The target was a ferrous iron transporter FeoA-like domain-containing protein from Eubacteriales, possibly a single domain of it.

Target sequence: MNRPLSSIKKGSVVYIQNIESCSQCKHHLEEMGFIPGTPVEVCRCCNKGPLVVAIRGGKIMLGQEMARHIMVK

Starting nanobody, numbered sequentially along the chain: QVQLVESGGGLVQAGGSLRLSCAASGRTSSIQIYAWFRQAPGKEREFVAAVLGDGDPLYADSVKGRFTISRDNAKNTVFLQMNSLKPEDTAVYYCAASRSEIFALNLDNADYWGQGTQVTVSS

A model of the two together, with the target as the first chain:
């Protein structure tokens, strides 16, 4: 089942499915490693501020709105 | 398009406090993220703190509970209040800004950087 990355709880490892409704940001996100099949661990979530995720050995801070466009399973 | 100027650095004894300022000028309405980084001699630049819009700040584990990032949007100024300073906090502190809501904490990919301000914590 596909869920937005913004809904994933801290400590979960999920896998990138696709990026929706964000054509201008899609290329940038893919360059950062947000491509299908890539595992992502949510390191910080669920507050008013940005998410922090671990992807391809790096930590990425991203806004909740942008994370809503990143579908995972 | 955006210029960032840090101030407030200096020499302080361990346990002391400093308040850093970062004044932003130019097209500041496009900025989504303000951040502080630091670089000690012989080390890589490391993330200290960031804020996205008016949301809750993010801090590196090494400074959490001791440092506070804040903004004064009326003056386009970002602050870093540094308390309980340790010799390990000695570094050049850089203000950074990004137009994007995505920001790699381990990369130098901010859109704008200040020139840095020296903080030296003596034992």
């Amino acid at each position: 089942m596909n869920r937005p990355l913004s809904s994933i709880k801290k400590g979960s490892v999920v896998y990138i499915q696709n990026i929706e409704s964000c054509s201008q940001c899609k290329h940038h996100l893919e360059e950062m490693g947000f491509i299908p099949g890539t595992p992502v661990e949510v390191c910080r979530c669920c507050n008013k501020g940005p998410l922090v995720v671990a992807i391809r050995g790096g930590k990425i801070m991203l806004g909740q709105e942008m994370a809503r466009h990143i579908m995972v399973k | 398009q955006v210029q960032l100027v840090e101030s407030g650095g200096g020499l302080v004894q361990a346990g002391g406090s400093l308040r850093l300022s970062c004044a932003a000028s130019g097209r500041t309405s496009s900025i989504q993220i303000y951040a502080w980084f630091r670089q000690a001699p012989g080390k890589e630049r490391e993330f200290v703190a960031a804020v996205l819009g008016d949301g809750d700040p993010l801090y590196a584990d090494s400074v959490k509970g001791r440092f506070t990032i804040s903004r004064d949007n009326a003056k386009n100024t970002v602050f870093l209040q540094m308390n309980s300073l340790k010799p390990e906090d000695t570094a050049v502190y850089y203000c950074a800004a990004s137009r994007s809501e995505i920001f790699a904490l381990n990369l130098d990919n901010a859109d704008y950087w200040g020139q840095g301000t020296q903080v030296t914590v003596s034992s």

All structures and binding changes described here were computational predictions, not experimental observations.

## Round 1: L58I, I102V, L105M

Together, L58I, I102V and L105M appeared to leave predicted binding about the same, so the starting design remained the parent. In CDR2, I58 kept leucine's contacts with target R44, V52 and M61 and added P50. In CDR3, the smaller V102 lost target I60, while M105 reached V52 and M61. All three side chains stayed hydrophobic, and the gains and losses may have cancelled.

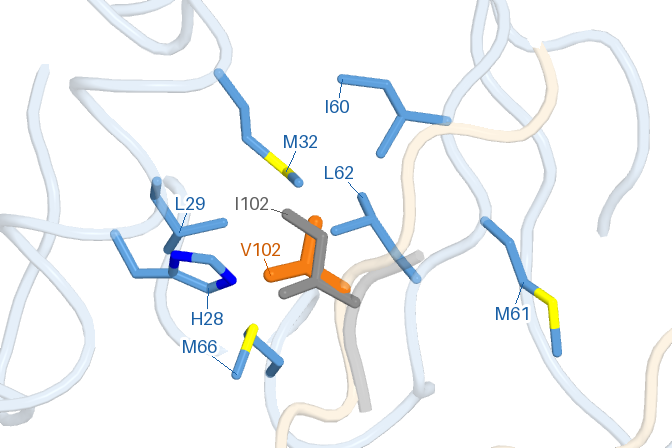
I102V near target H28, L29, M32 and I60, with the old side chain gray, the new one orange and target residues blue. Here and below, any dashes link polar atoms that lie close in one sampled model; the text follows the consensus of the predictions, so the two can differ.

## Round 2: D56I, L58F

The D56I/L58F mutant was predicted to bind less avidly than the parent and was dropped. In CDR2, D56 had formed a backbone hydrogen bond with target R44, whereas I56 lay against K48 and G49. F58 met the same residues as leucine, so the change may have cost a polar link without recruiting new surface for the ring.

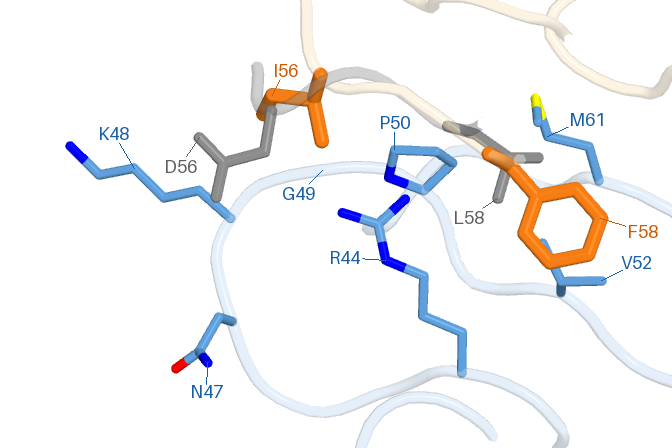
D56I and L58F with target R44, K48, G49, V52 and M61.

## Round 3: P57T, E101Q

The prediction made P57T with E101Q a loser for binding, and the parent stayed. T57 only grazed target R44, and the backbone hydrogen bonds from binder positions 56 and 57 to that arginine disappeared. In CDR3, Q101 preserved the main-chain bond to target G63. Neither substitution could be blamed individually.

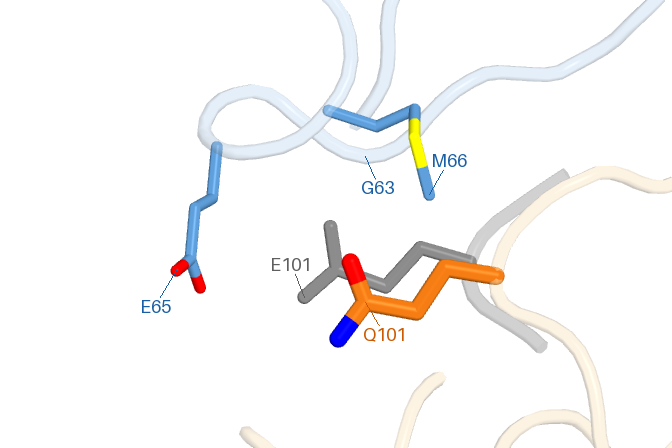
E101Q beside target G63, E65 and M66.

## Round 4: L58T, L105E

Next came L58T and L105E, which diminished computed binding and were discarded. L58 had covered target R44, V52 and M61, but the short, polar threonine reached only V52. E105 retained leucine's packing and backbone bond with target K59, gaining no salt bridge to it. Reduced hydrophobic coverage at 58 was a plausible cost.

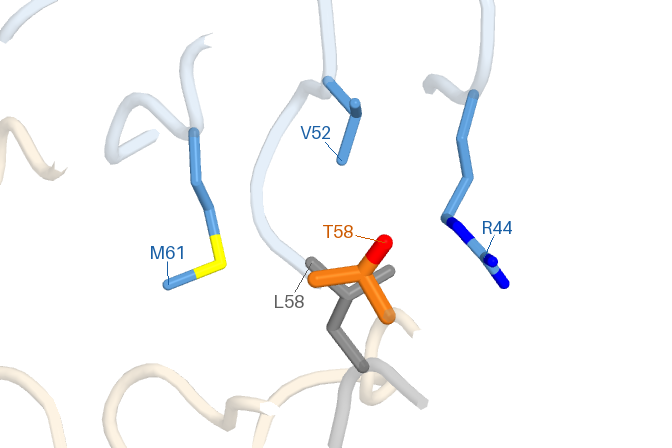
L58T with target R44, V52 and M61.

## Round 5: A50I, D56N, F103K

The A50I/D56N/F103K variant was expected to bind far less strongly and was rejected. It could not be placed reliably on the target, so its contacts were unknown. In the parent, A50 of CDR2 and F103 of CDR3 both touched target M61. Added bulk or a charge beside that methionine could have been disruptive, though D56N also altered a residue bonded to target R44.

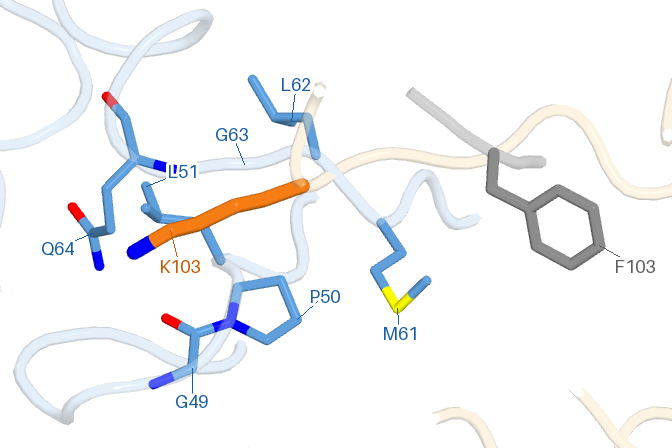
F103K near target M61, L62 and G63, with the variant laid onto the earlier design's pose.

## Round 6: G55E, L105W

When G55E and L105W were introduced, predicted binding declined, and neither was kept. Glycine had only skimmed target K48 and G49, while E55 rested against them and hydrogen-bonded to the Q64 backbone. W105 added target V52. However, binder D56 and P57 lost their bonds to target R44, suggesting that the new contacts came at the price of a shifted CDR2.

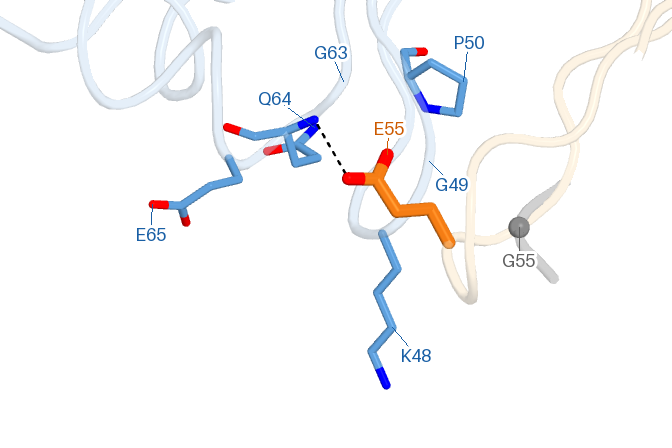
G55E among target K48, G49, G63 and Q64.

## Round 7: P57T, F103L, A104S

P57T, F103L and A104S appeared to improve modelled binding, and this variant became the parent. L103 kept phenylalanine's packing and main-chain bond with target M61, so an aromatic ring seemed unnecessary. S104, like alanine, stayed at the margin. T57 again gave up the bond to target R44, but binder D56 now bonded to the target G49 backbone. Since P57T had also featured in round 3, its effect could not be separated from its partners'.

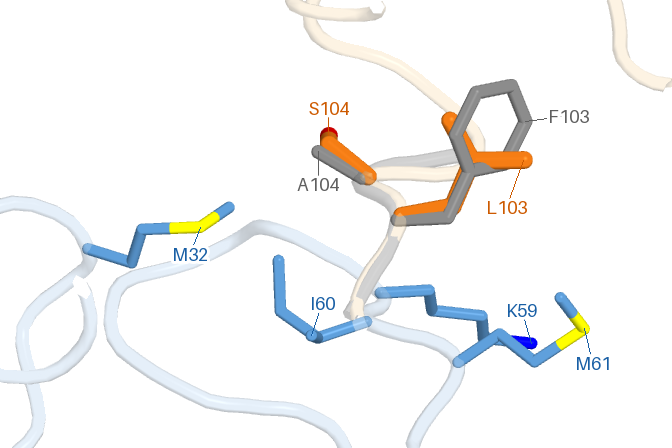
F103L and A104S with target M32, K59, I60 and M61.

## Round 8: S100T, E101L, L105Y

The S100T/E101L/L105Y mutant was predicted to bind much less avidly than the parent and was set aside. No dependable complex emerged. In the parent, S100 lay lightly against target H28 and M66, while the backbones of E101 and L105 bonded to target G63 and K59. Changing all three side chains may have disturbed the CDR3 shape needed for that pairing.

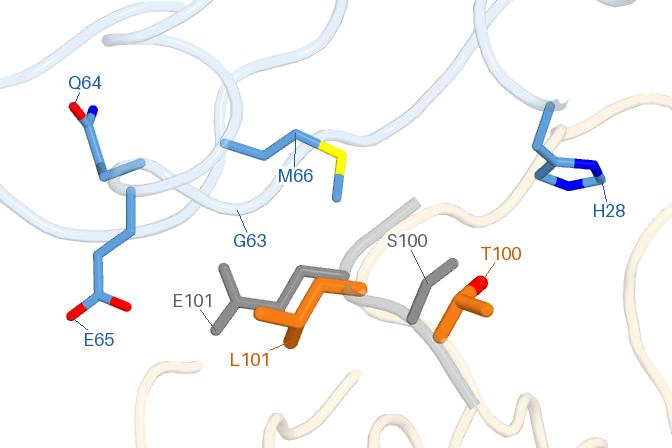
E101L and S100T near target H28, G63 and M66.

## Round 9: D54N, D108T

D54N with D108T came out a predicted winner, and both were carried forward. Neither position, in CDR2 and CDR3 respectively, touched the target consistently before or after, so contacts did not explain the gain. Removing two negative charges might have changed loop preferences or longer-range electrostatics.

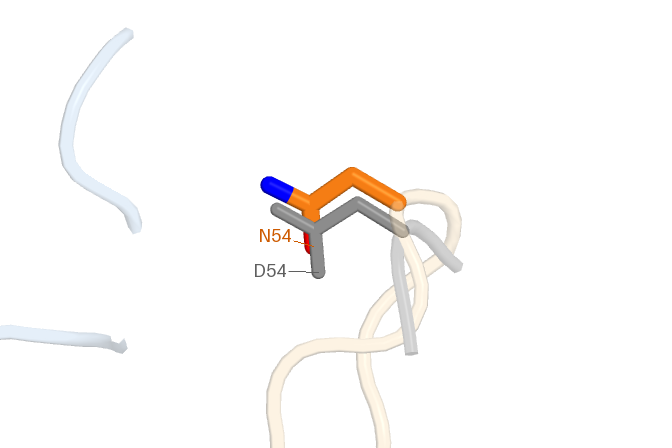
D54N, with no target residue close enough to be drawn.

## Round 10: E101Q, N109G

This round examined E101Q and N109G, which enhanced computed binding and entered the parent. Q101 retained glutamate's backbone bond to target G63 and its contacts with G63 and M66. G109 gave up a faint contact with target M32, while binder L107 gained target G58. Glycine may have let CDR3 settle differently, but the contacts offered no clear cause, and E101Q had belonged to a losing pair in round 3.

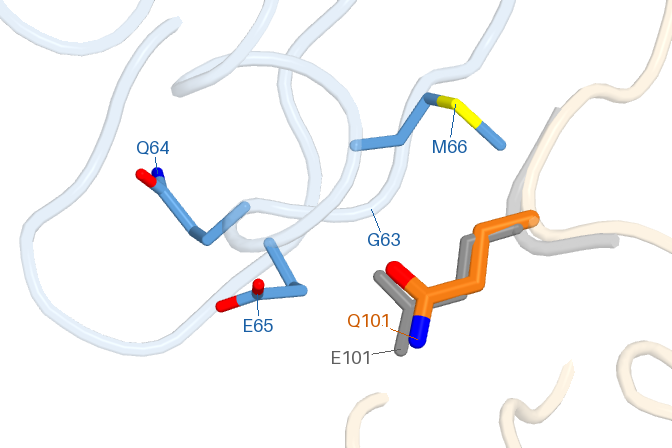
E101Q alongside target G63, Q64, E65 and M66.

## Round 11: L52Y, I102M

The L52Y/I102M variant probably bound less strongly, according to the prediction, and was not retained. In CDR2, Y52 kept leucine's contacts with target P50 and M61 and added a hydrogen bond to the G63 backbone. M102 occupied isoleucine's largely hydrophobic site and also reached target I60. The contacts did not account for the decline, although a flexible methionine can cost more to immobilize than isoleucine.

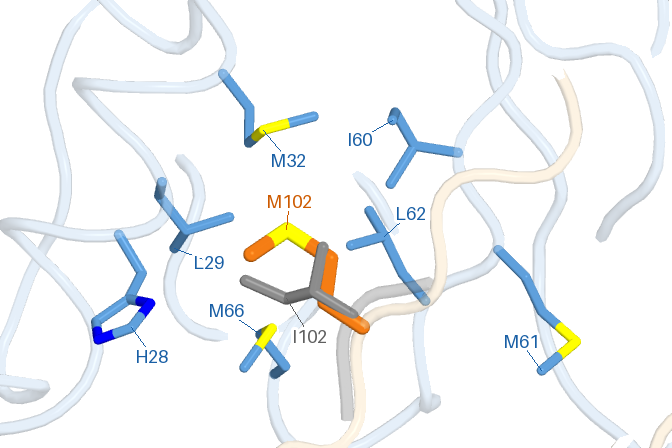
I102M among target H28, L29, M32, I60, L62 and M66.

## Round 12: L58M, L103S, N106F

With L58M, L103S and N106F in the parent, predicted binding fell sharply, and the variant was abandoned. Its position on the target was uncertain. L58 and L103 had both covered target M61, and N106 in CDR3 had hydrogen-bonded to the target K59 backbone. Serine offers little nonpolar surface and a phenylalanine side chain cannot make that bond, so several supports may have failed together.

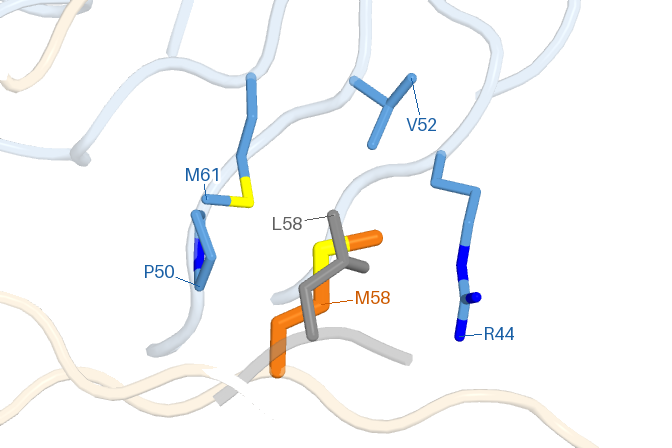
L58M with target R44, P50, V52 and M61.

## Round 13: D56Y, S104N, L105I

D56Y, S104N and L105I appeared to impair modelled binding severely, leaving the parent in place. No trustworthy binding arrangement was found. Previously, D56 had touched target G49, and L105 had lain across target V52, K59 and M61. Larger side chains at 56 and 104, or branching next to the backbone at 105, might have fitted poorly.

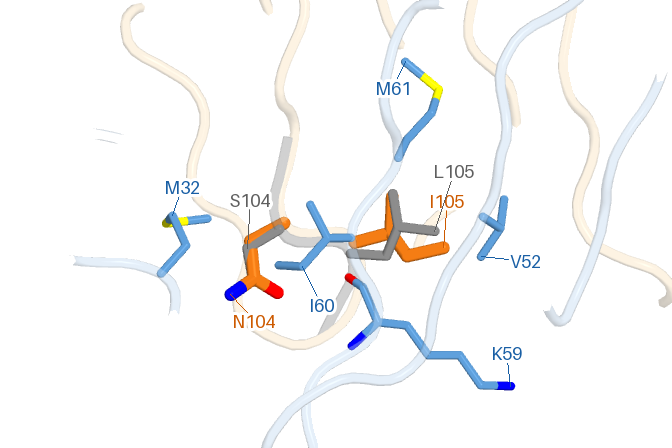
L105I and S104N near target M32, V52, K59, I60 and M61.

## Round 14: S100D, L107G

The S100D/L107G mutant was expected to bind more avidly and became the parent. Serine had only brushed target H28 and M66, whereas D100 contacted both and hydrogen-bonded to H28, a suitable partner for a carboxylate. G107 lost leucine's contact with target G58, and binder N106 lost its bond to target K59. The new histidine bond, along with binder I102 reaching target F34 and I60, may have outweighed those losses.

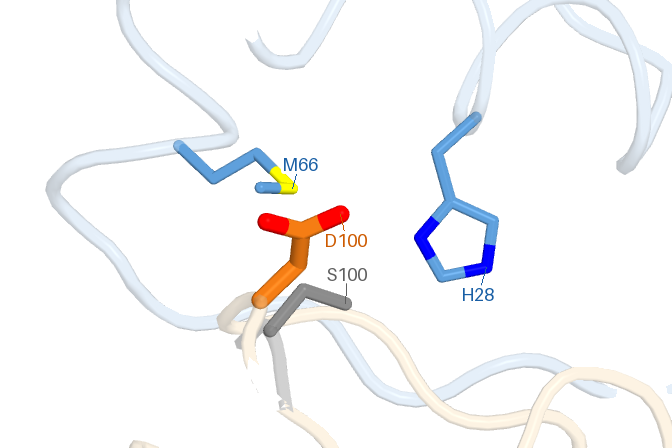
S100D with target H28 and M66.

## Round 15: L52Y, G109D

L52Y paired with G109D was a computed winner, and both were adopted. The larger Y52 extended from target P50 and M61 to L62 and G63. Glycine had scarcely reached target H28 and M32, but D109 sat against both and hydrogen-bonded to H28, joining binder D100. Because L52Y had been in a losing pair in round 11, the aspartate was an attractive explanation, but the parent and partner both differed, so this remained an inference.

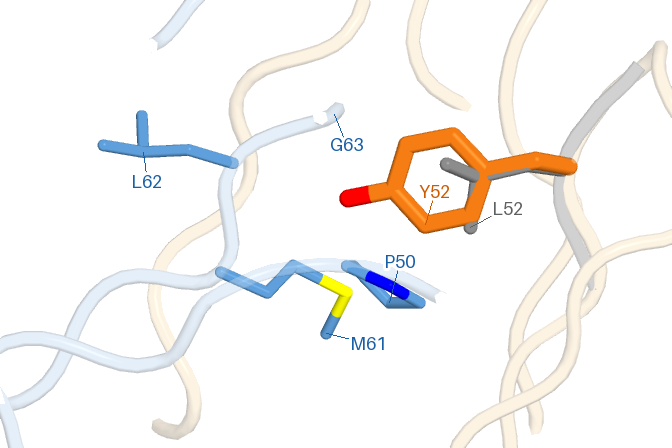
L52Y with target P50, M61, L62 and G63.

## Round 16: Q101D, L103W

Q101D and L103W were examined next; they greatly diminished predicted binding and were discarded. The variant had no well-defined placement. Q101 had bonded to the backbones of target G63 and M66, and L103 to that of M61. A shorter, charged residue near target E65, or a bulky indole beside M61, could have upset this pairing.

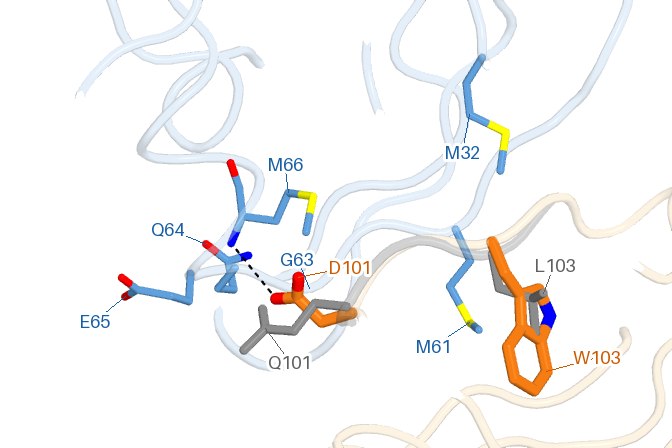
Q101D and L103W near target M61, G63, E65 and M66.

## Round 17: L103T, D109A

The L103T/D109A variant was predicted to bind far less strongly and was rejected. T103 kept the backbone bond and contact with target M61, though with a smaller, more polar side chain. A109 still touched target M32 but lost aspartate's bond to H28, and binder D100 no longer nestled against that histidine. A weaker hold on H28 and thinner cover over M61 could both have contributed.

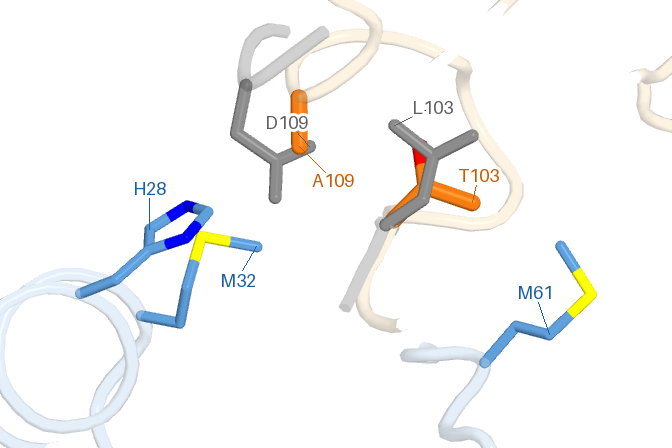
L103T and D109A with target H28, M32 and M61.

## The resulting design

The best design was the round 15 variant, predicted to bind far better than the start, with a confidently modelled interface. It carried L52Y, D54N, P57T, S100D, E101Q, F103L, A104S, L107G, D108T and N109D.

Final sequence: QVQLVESGGGLVQAGGSLRLSCAASGRTSSIQIYAWFRQAPGKEREFVAAVYGNGDTLYADSVKGRFTISRDNAKNTVFLQMNSLKPEDTAVYYCAASRDQILSLNGTDADYWGQGTQVTVSS

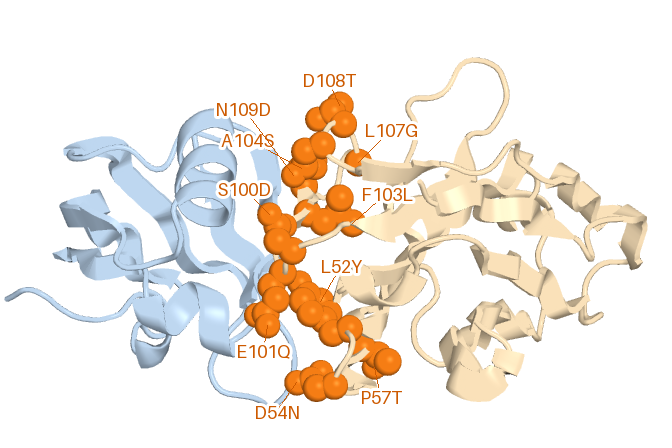
The final complex, with the target pale blue, the binder pale orange and side chains that differ from the start as orange spheres.

The predictions favored a CDR3 whose backbone at 101, 103 and 105 paired with target G63, M61 and K59, along the edge of a strand and the following loop. Target M61 was the hydrophobic center, surrounded by binder I33, F47, A50, Y52, L58, L103 and L105. Medium-sized nonpolar side chains suited 58, 103 and 105, with leucine retained at each, and isoleucine at 102 fitted against target H28, L29, L62 and M66. Hydrogen-bond acceptors were favored around the helical target H28, supplied by aspartates at 100 and 109, while glutamine at 101 reached the target M66 backbone.

The predictions disfavored variants with polar residues or tryptophan at 103, threonine or phenylalanine at 58, charged or aromatic residues at 105, leucine or aspartate at 101, or a replacement for D56. Every substitution was tested in combination, so these preferences described sets of changes, and extra contacts alone were no guarantee of better predicted binding.